The target is the HTH-type DNA-binding transcriptional activator EutR from Salmonella typhimurium, represented by its HTH araC/xylS-type domain.

Target sequence, numbered sequentially from its first residue: SRAREYVLENMSEPLTVLDLCNQLHVSRRTLQNAFHAILGIGPNAWLKRIRLNAVRRELISPWSQSATVKDAAMQWGFWHLGQFATDYQQLFAEKPSLTLHQ

Starting binder, a nanobody, also numbered sequentially rather than by an antibody scheme: EVQLQASGGGFVQPGGSLRLSCAASGYIFMLFSMGWFRQAPGKEREFVSAIGSGLDGATYYADSVKGRFTISRDNSKNTVYLQMNSLRAEDTATYYCAPTLFASPDLTASQVHYWGQGTQVTVSS

Both the structures and the effects described here are computational predictions, judged at the modelled binding interface; none has been measured.

The first variant combines three replacements, Ile28Phe, Leu55Glu and His113Gln, and is computed to be strongly unfavorable relative to the starting design. In that design, Ile28 in CDR1 rests against the target's Ala34 and Phe35, while Leu55 in CDR2 has only marginal contact with Met11. His113 in CDR3 lies against Ile38, Leu39 and Gly40 and hydrogen-bonds through its side chain to the backbone of His36. The model of the variant settles on no dependable arrangement, so its new contacts cannot be read. One plausible contribution is the charge that Glu55 brings close to a nonpolar methionine, but the three effects cannot be separated. The starting design remains the working design.

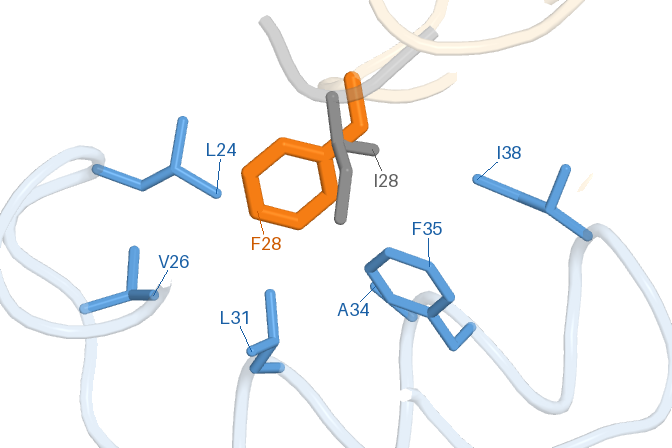
Close-up of Ile28Phe, with the old side chain in gray, the new one in orange and target residues including Ala34, Phe35 and Ile38 in blue. These views use one predicted model apiece and draw its polar contacts as dashes; the text counts only contacts that most of the models share.

Ile28Leu in CDR1 and Gly54Phe in CDR2 come next, and together they are expected to help. Leu28 keeps the contact with Ala34 but gives up the one with Phe35. Gly54 makes no steady contact, whereas Phe54 lies against the target's Arg4 and Leu20. The whole pose shifts: binder Leu31 exchanges Val7 for Leu24, Leu101 gains Leu39, and His113 loses its hydrogen bond to the His36 backbone. The large nonpolar ring at position 54 probably contributes, since glycine has no side chain to offer, but neither replacement is tested alone. Both are carried forward in the new working design.

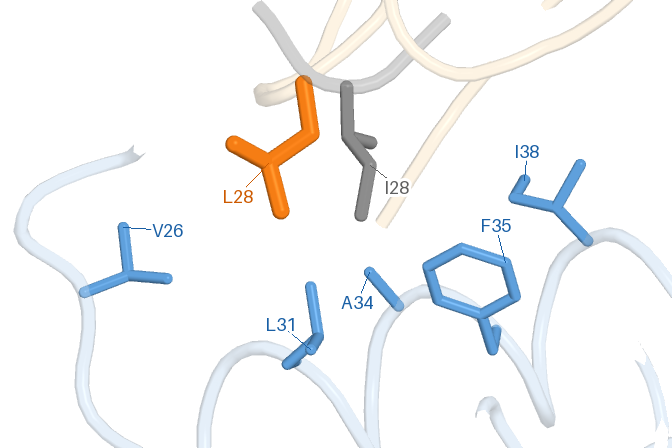
Close-up of Ile28Leu, with target residues Val26, Leu31, Ala34, Phe35 and Ile38.

A variant with Leu55Phe and Asp56Glu in CDR2 and Phe102Ile in CDR3 scores far below the working design. Before the change, Leu55 packs against Val7, Asp56 has slight contact with Arg4, and Phe102 is surrounded by Arg49, Ile50, Asn53, Leu91 and Phe92. No reliable pose emerges afterwards. Asp56Glu preserves the negative charge, so the loss of the aromatic ring at 102 is a more likely source of trouble, though the combination leaves this unproven. The working design stays as it is.

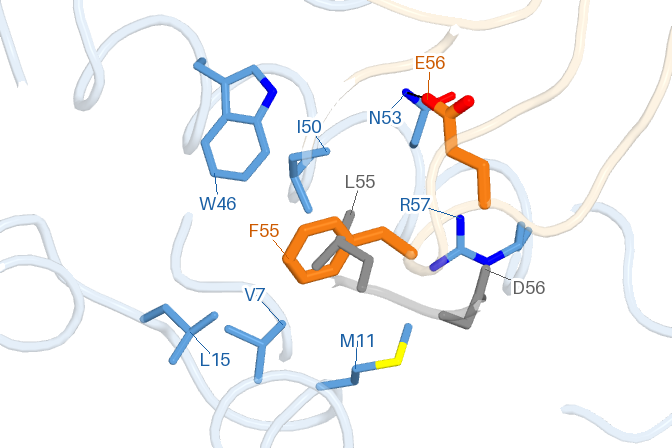
Close-up of Leu55Phe and Asp56Glu, with target residues including Val7, Met11, Trp46 and Arg57.

With Ser104Glu and Pro105Asp, two neighboring CDR3 replacements, the modelled interaction gets much weaker. Ser104 touches Asn53 and Arg57 only lightly, and Pro105 does the same with Arg57. Acidic side chains near an arginine might look promising on charge alone, yet the model finds no dependable pose, and the earlier contacts do not explain so large a drop. Neither replacement is kept.

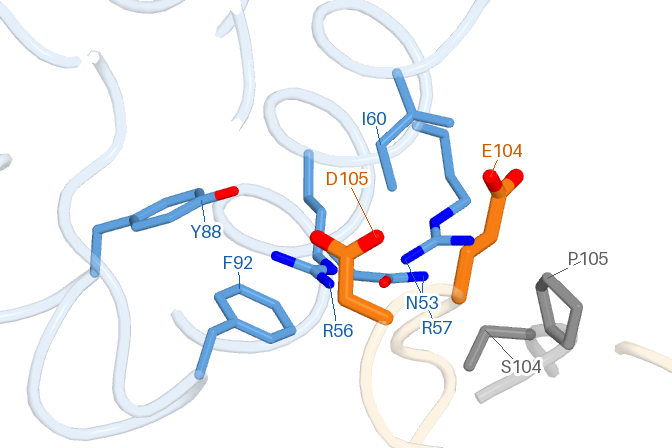
Close-up of Ser104Glu and Pro105Asp, laid onto the earlier design's pose, with target residues including Asn53, Arg56 and Arg57.

Phe54Met in CDR2, paired with Pro105Gln in CDR3, is computed to be unfavorable. Met54 still packs against Arg4 but takes up Val7 in place of Leu20, and Gln105 has no steady contact. Asp56 gains a salt bridge with Arg57, while Phe102 loses its packing on Arg49 and Ile50. That weakened aromatic contact may outweigh the added charge pairing, although the pair does not show which replacement is responsible. The working design is unchanged.

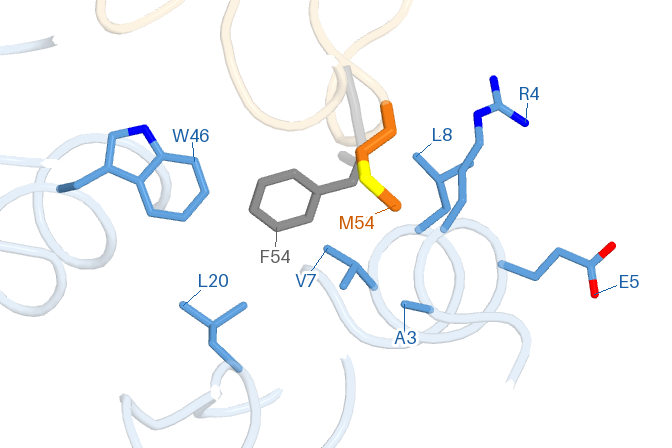
Close-up of Phe54Met, with target residues including Arg4, Val7, Leu8 and Leu20.

His113Leu, a single replacement in CDR3, is expected to hurt badly. In the working design His113 packs on the target's Ile38, Leu39 and Gly40. Leu113 keeps Leu39 and reaches Ile41, and the neighboring Tyr114 picks up Ile38. Nonpolar contact is therefore largely maintained, and the contacts do not account for the size of the loss. The histidine stays.

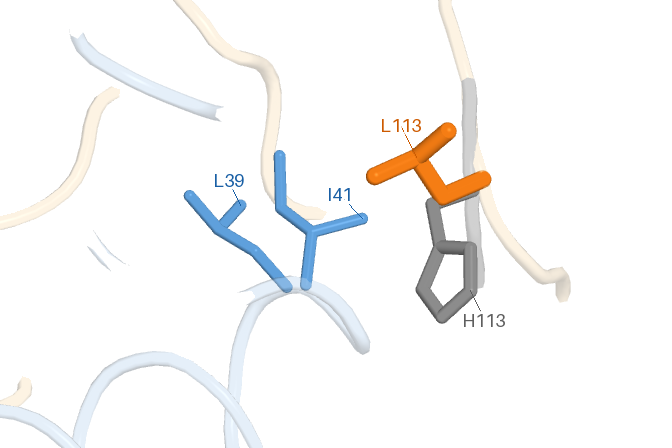
Close-up of His113Leu, with the old binder laid onto the new pose and target residues Leu39 and Ile41.

Leu28Phe in CDR1 and Pro105Leu in CDR3 make a variant that scores below the working design. Phe28 is well occupied, touching Leu24, Val26, Leu31 and Ala34 of the target where Leu28 touches only Ala34. Leu105 makes no steady contact. Asp56 gains a salt bridge with Arg57, and His113 a hydrogen bond to the His36 backbone. Against this, Leu101 loses its backbone hydrogen bond to Trp46, and Phe102 loses Arg49 and Ile50. The losses in CDR3 may matter more than the larger CDR1 contact, but the cause remains shared between two replacements. Leu28 and Pro105 are retained.

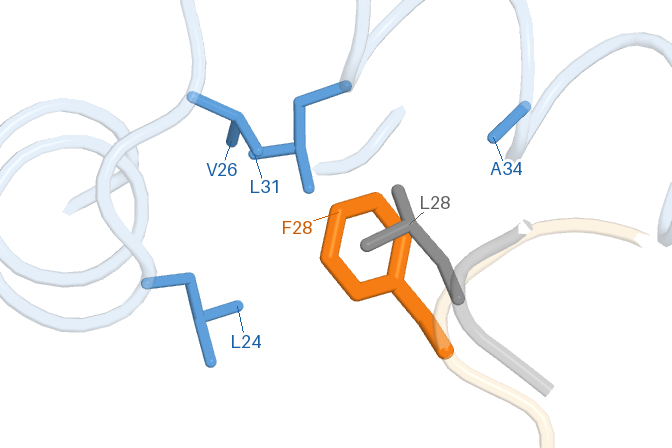
Close-up of Leu28Phe, with target residues Leu24, Val26, Leu31 and Ala34.

Met30Ser, alone in CDR1, is computed to be favorable. Met30 only grazes the target's Leu24, and Ser30 makes no steady contact at all. Tyr27 also loses Thr30, and Leu101 loses Ile41, so the improvement does not come from added contacts. A small polar residue may simply suit a poorly buried position better than a long nonpolar one. Ser30 enters the working design.

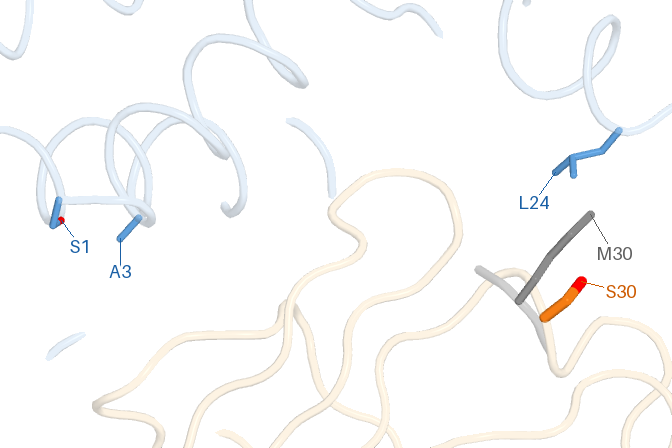
Close-up of Met30Ser, with target residues Ser1, Ala3 and Leu24.

The next variant joins Phe32Leu in CDR1 to Leu101Tyr in CDR3 and comes out level with the working design. Leu32 keeps Ile38 and Leu39 but loses Ala34 and Phe35. Tyr101 retains Leu39, Arg49 and the backbone hydrogen bond to Trp46, then adds packing on Ile41 and Leu91 and a hydrogen bond to Arg49. Elsewhere, Phe102 loses Ile50 and Asp106 loses its salt bridge with Arg57. Gains around the tyrosine may be offset by these losses. Neither replacement is adopted here.

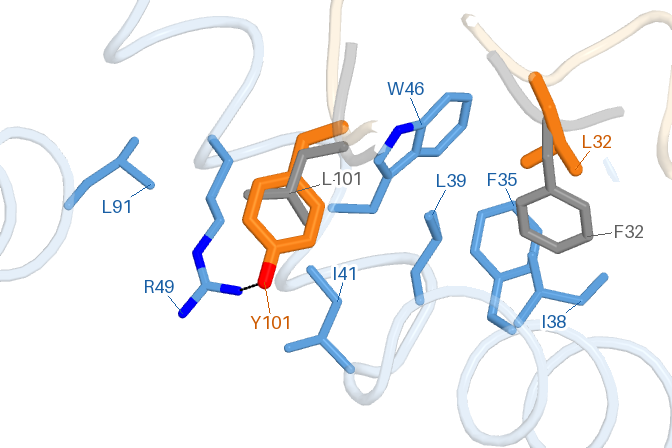
Close-up of Leu101Tyr and Phe32Leu, with target residues including Phe35, Leu39, Ile41, Arg49 and Leu91.

Three CDR3 replacements, Leu101Tyr, Pro105Glu and Asp106Trp, are then combined, and the modelled interaction gets stronger. Tyr101 again spreads over Leu39, Ile41, Arg49 and Leu91 while its backbone keeps the hydrogen bond to Trp46. Glu105 forms a salt bridge with Arg57, which Pro105 barely touches. Asp106 gives up its salt bridges with Arg56 and Arg57, but Trp106 packs on both arginines and on Asn53, Ile60 and Phe92, with a hydrogen bond to Asn53. A broad aromatic surface here, with the negative charge moved next door, plausibly serves this mixed patch well. The three remain unseparated, and all are carried forward.

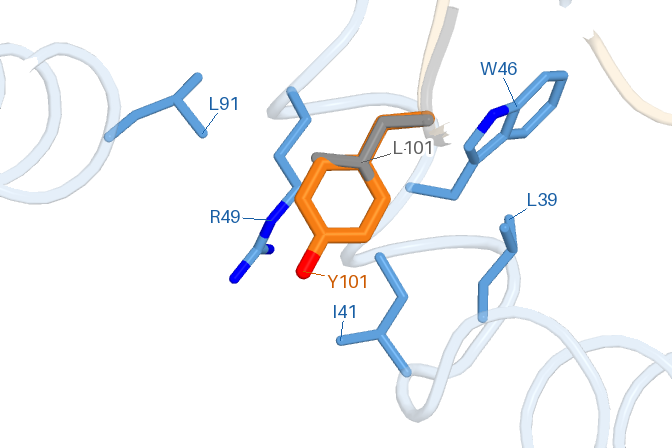
Close-up of Leu101Tyr, with target residues Leu39, Ile41, Trp46, Arg49 and Leu91.

Tyr101Val changes only that CDR3 position and scores below the new working design. Val101 still reaches Leu39, Trp46 and Arg49, but Ile41, Leu91 and the backbone hydrogen bond to Trp46 are gone, and Phe102 no longer packs on Arg49. The smaller side chain probably covers too little of the surface. Tyr101 is kept.

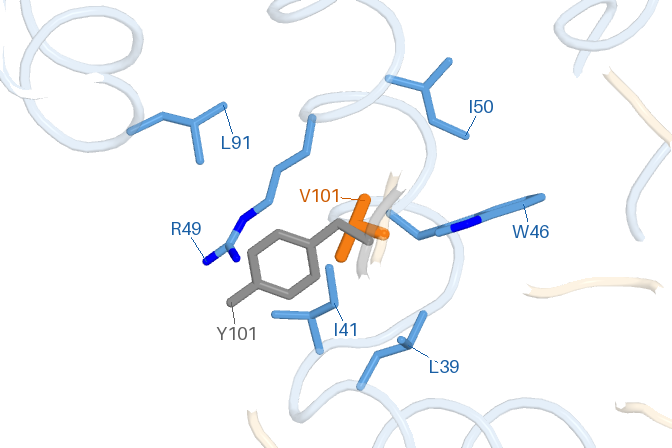
Close-up of Tyr101Val, with target residues including Leu39, Ile41, Trp46, Arg49 and Leu91.

Thr100Trp, Phe102Leu and His113Phe, all in CDR3, together prove strongly unfavorable in the calculation. Thr100 has only a faint contact with Leu39, Phe102 packs on Arg49, Asn53, Leu91 and Phe92, and His113 sits against Leu39 and Gly40. The replacement complex has no trustworthy pose. Adding bulk at two positions while removing a ring from a third may disrupt the loop's fit, but no single change can be blamed. The working design stands.

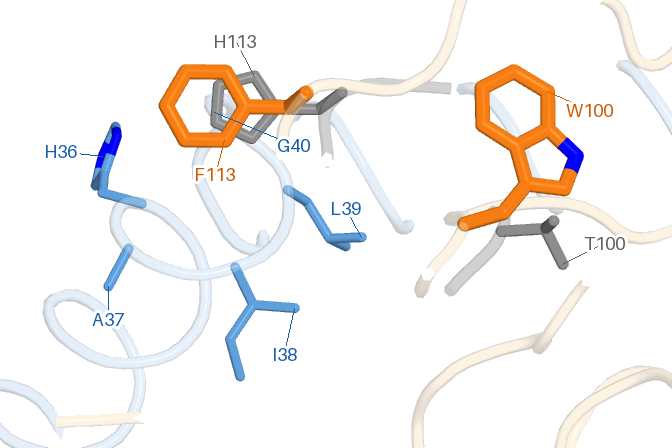
Close-up of His113Phe and Thr100Trp, with target residues including Ile38, Leu39 and Gly40.

Phe32Val and Ser33His in CDR1, combined with His113Thr in CDR3, are expected to hurt severely. Val32 retains Ile38 and Leu39 but loses Phe35; His33 only brushes Trp46 and Ile50; Thr113 is left with a faint touch on Leu39. Tyr101 also loses Leu91, and Phe102 loses Arg49. Smaller side chains at 32 and 113 likely leave less of the nonpolar surface covered, though their shares are unknown. None is retained.

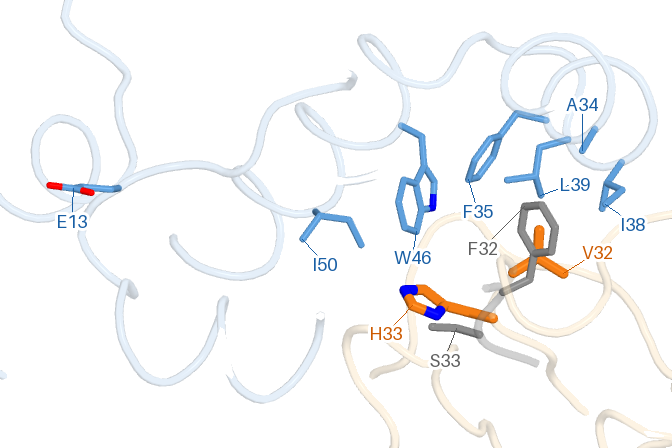
Close-up of Phe32Val and Ser33His, with target residues including Phe35, Ile38, Leu39, Trp46 and Ile50.

Phe102Trp, a lone CDR3 replacement, scores far below the working design. Trp102 keeps every contact of Phe102 and adds Ile50. Around it, however, Glu105 loses its salt bridge with Arg57, Tyr60 loses its packing on the same arginine, and Trp106 loses Phe92. The larger ring system may crowd its neighbors, so a fuller contact list at one residue is no guarantee of a better interface. Phe102 remains.

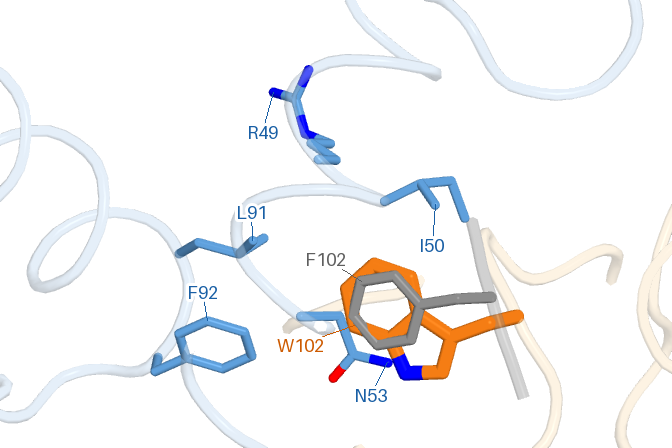
Close-up of Phe102Trp, with target residues Arg49, Ile50, Asn53, Leu91 and Phe92.

Replacing the CDR3 tryptophan with glycine, Trp106Gly, is computed to be unfavorable. All of Trp106's contacts, with Asn53, Arg56, Arg57, Ile60 and Phe92, disappear. Glu105 and Tyr60 also lose Arg57, while Asp56 gains a salt bridge and Ala103 a backbone hydrogen bond to that residue. These polar gains apparently do not replace the lost aromatic surface. Trp106 is kept.

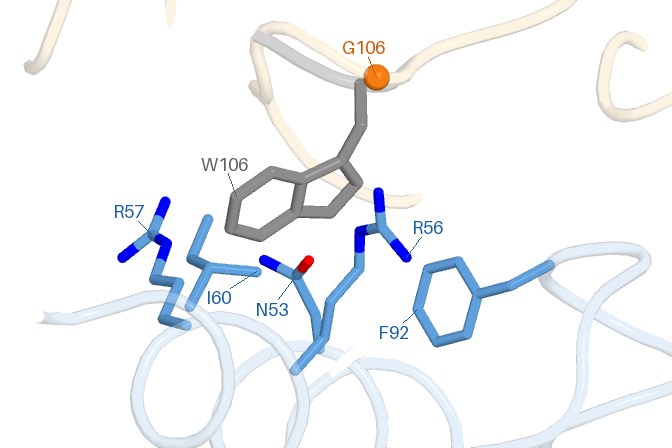
Close-up of Trp106Gly, with target residues Asn53, Arg56, Arg57, Ile60 and Phe92.

Asp56Tyr, in CDR2, leaves the predicted score essentially unchanged. Neither Asp56 nor Tyr56 makes a steady contact in these models, which fits the absence of an effect. The aspartate is retained.

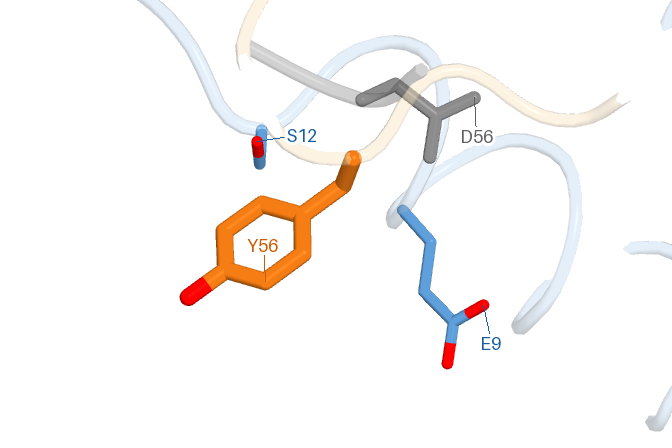
Close-up of Asp56Tyr, with target residues Glu9 and Ser12.

Phe102Leu and Trp106Asp, both in CDR3, weaken the modelled interaction greatly. Leu102 touches only Ile50 and Asn53, losing Arg49, Leu91 and Phe92. Asp106 forms salt bridges with Arg56 and Arg57 but gives up the tryptophan's packing, and Tyr101 loses Leu39 and Ile41. Charge pairing seems unable to make up for two missing aromatic side chains, whose separate costs are not resolved here. The working design is unaltered.

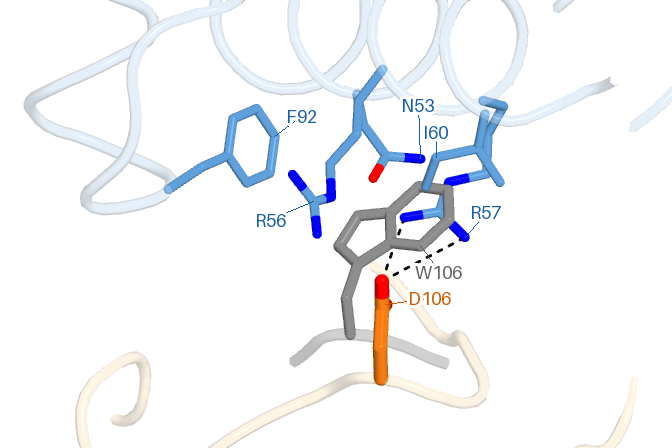
Close-up of Trp106Asp, with target residues Asn53, Arg56, Arg57, Ile60 and Phe92.

Leu31Met, in CDR1, scores about level with the working design. Met31 keeps the contacts of binder Leu31 with the target's Leu24 and Phe35 and adds the target's Leu31. Exchanging one flexible nonpolar side chain for another likely preserves the character of the contact. Leu31 is kept.

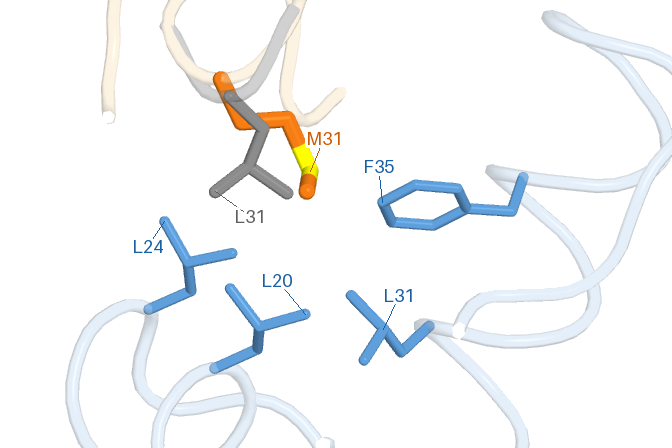
Close-up of Leu31Met, with target residues Leu20, Leu24, Leu31 and Phe35.

The best design overall is the one carrying Ile28Leu, Met30Ser, Gly54Phe, Leu101Tyr, Pro105Glu and Asp106Trp, and it is predicted to be far better than the starting nanobody: EVQLQASGGGFVQPGGSLRLSCAASGYLFSLFSMGWFRQAPGKEREFVSAIGSFLDGATYYADSVKGRFTISRDNSKNTVYLQMNSLRAEDTATYYCAPTYFASEWLTASQVHYWGQGTQVTVSS

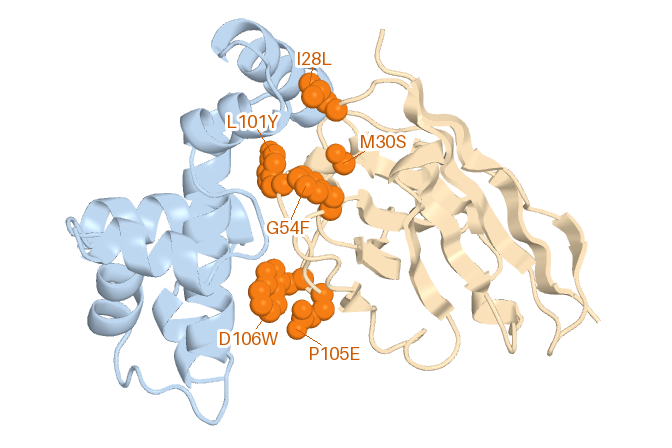
The whole final complex, with the target in pale blue, the binder in pale orange and the side chains that differ from the start as orange spheres.

What the predictions favor for this target is a CDR3 rich in aromatic side chains, supported by nonpolar residues in CDR1. Phe102 is central, covering Arg49, Asn53, Leu91 and Phe92: tryptophan alone is strongly unfavorable there, and the combinations containing isoleucine or leucine also fare badly. Tyr101 is favored over valine, and Trp106 over glycine, in direct comparisons. Glu105 pairs with Arg57 in the best design, but its own contribution is never isolated.

His113 is best left alone. Leucine is strongly unfavorable by itself, and glutamine, phenylalanine and threonine appear only in combinations that score far lower. In CDR1, position 31 accepts leucine or methionine against Leu24 and Phe35, while Phe32 offers nonpolar cover for Phe35, Ile38 and Leu39; leucine at 32 is tolerated alongside Tyr101. Serine is preferred to methionine at position 30, where contact is slight.

The case for Leu28 and Phe54 is weaker, since they arrive together and make no steady contact in the final model. Position 56 tolerates aspartate or tyrosine. The predictions advise against trading the aromatic surface of CDR3 for charge alone, enlarging Phe102, or judging a replacement only by how many neighbors it touches.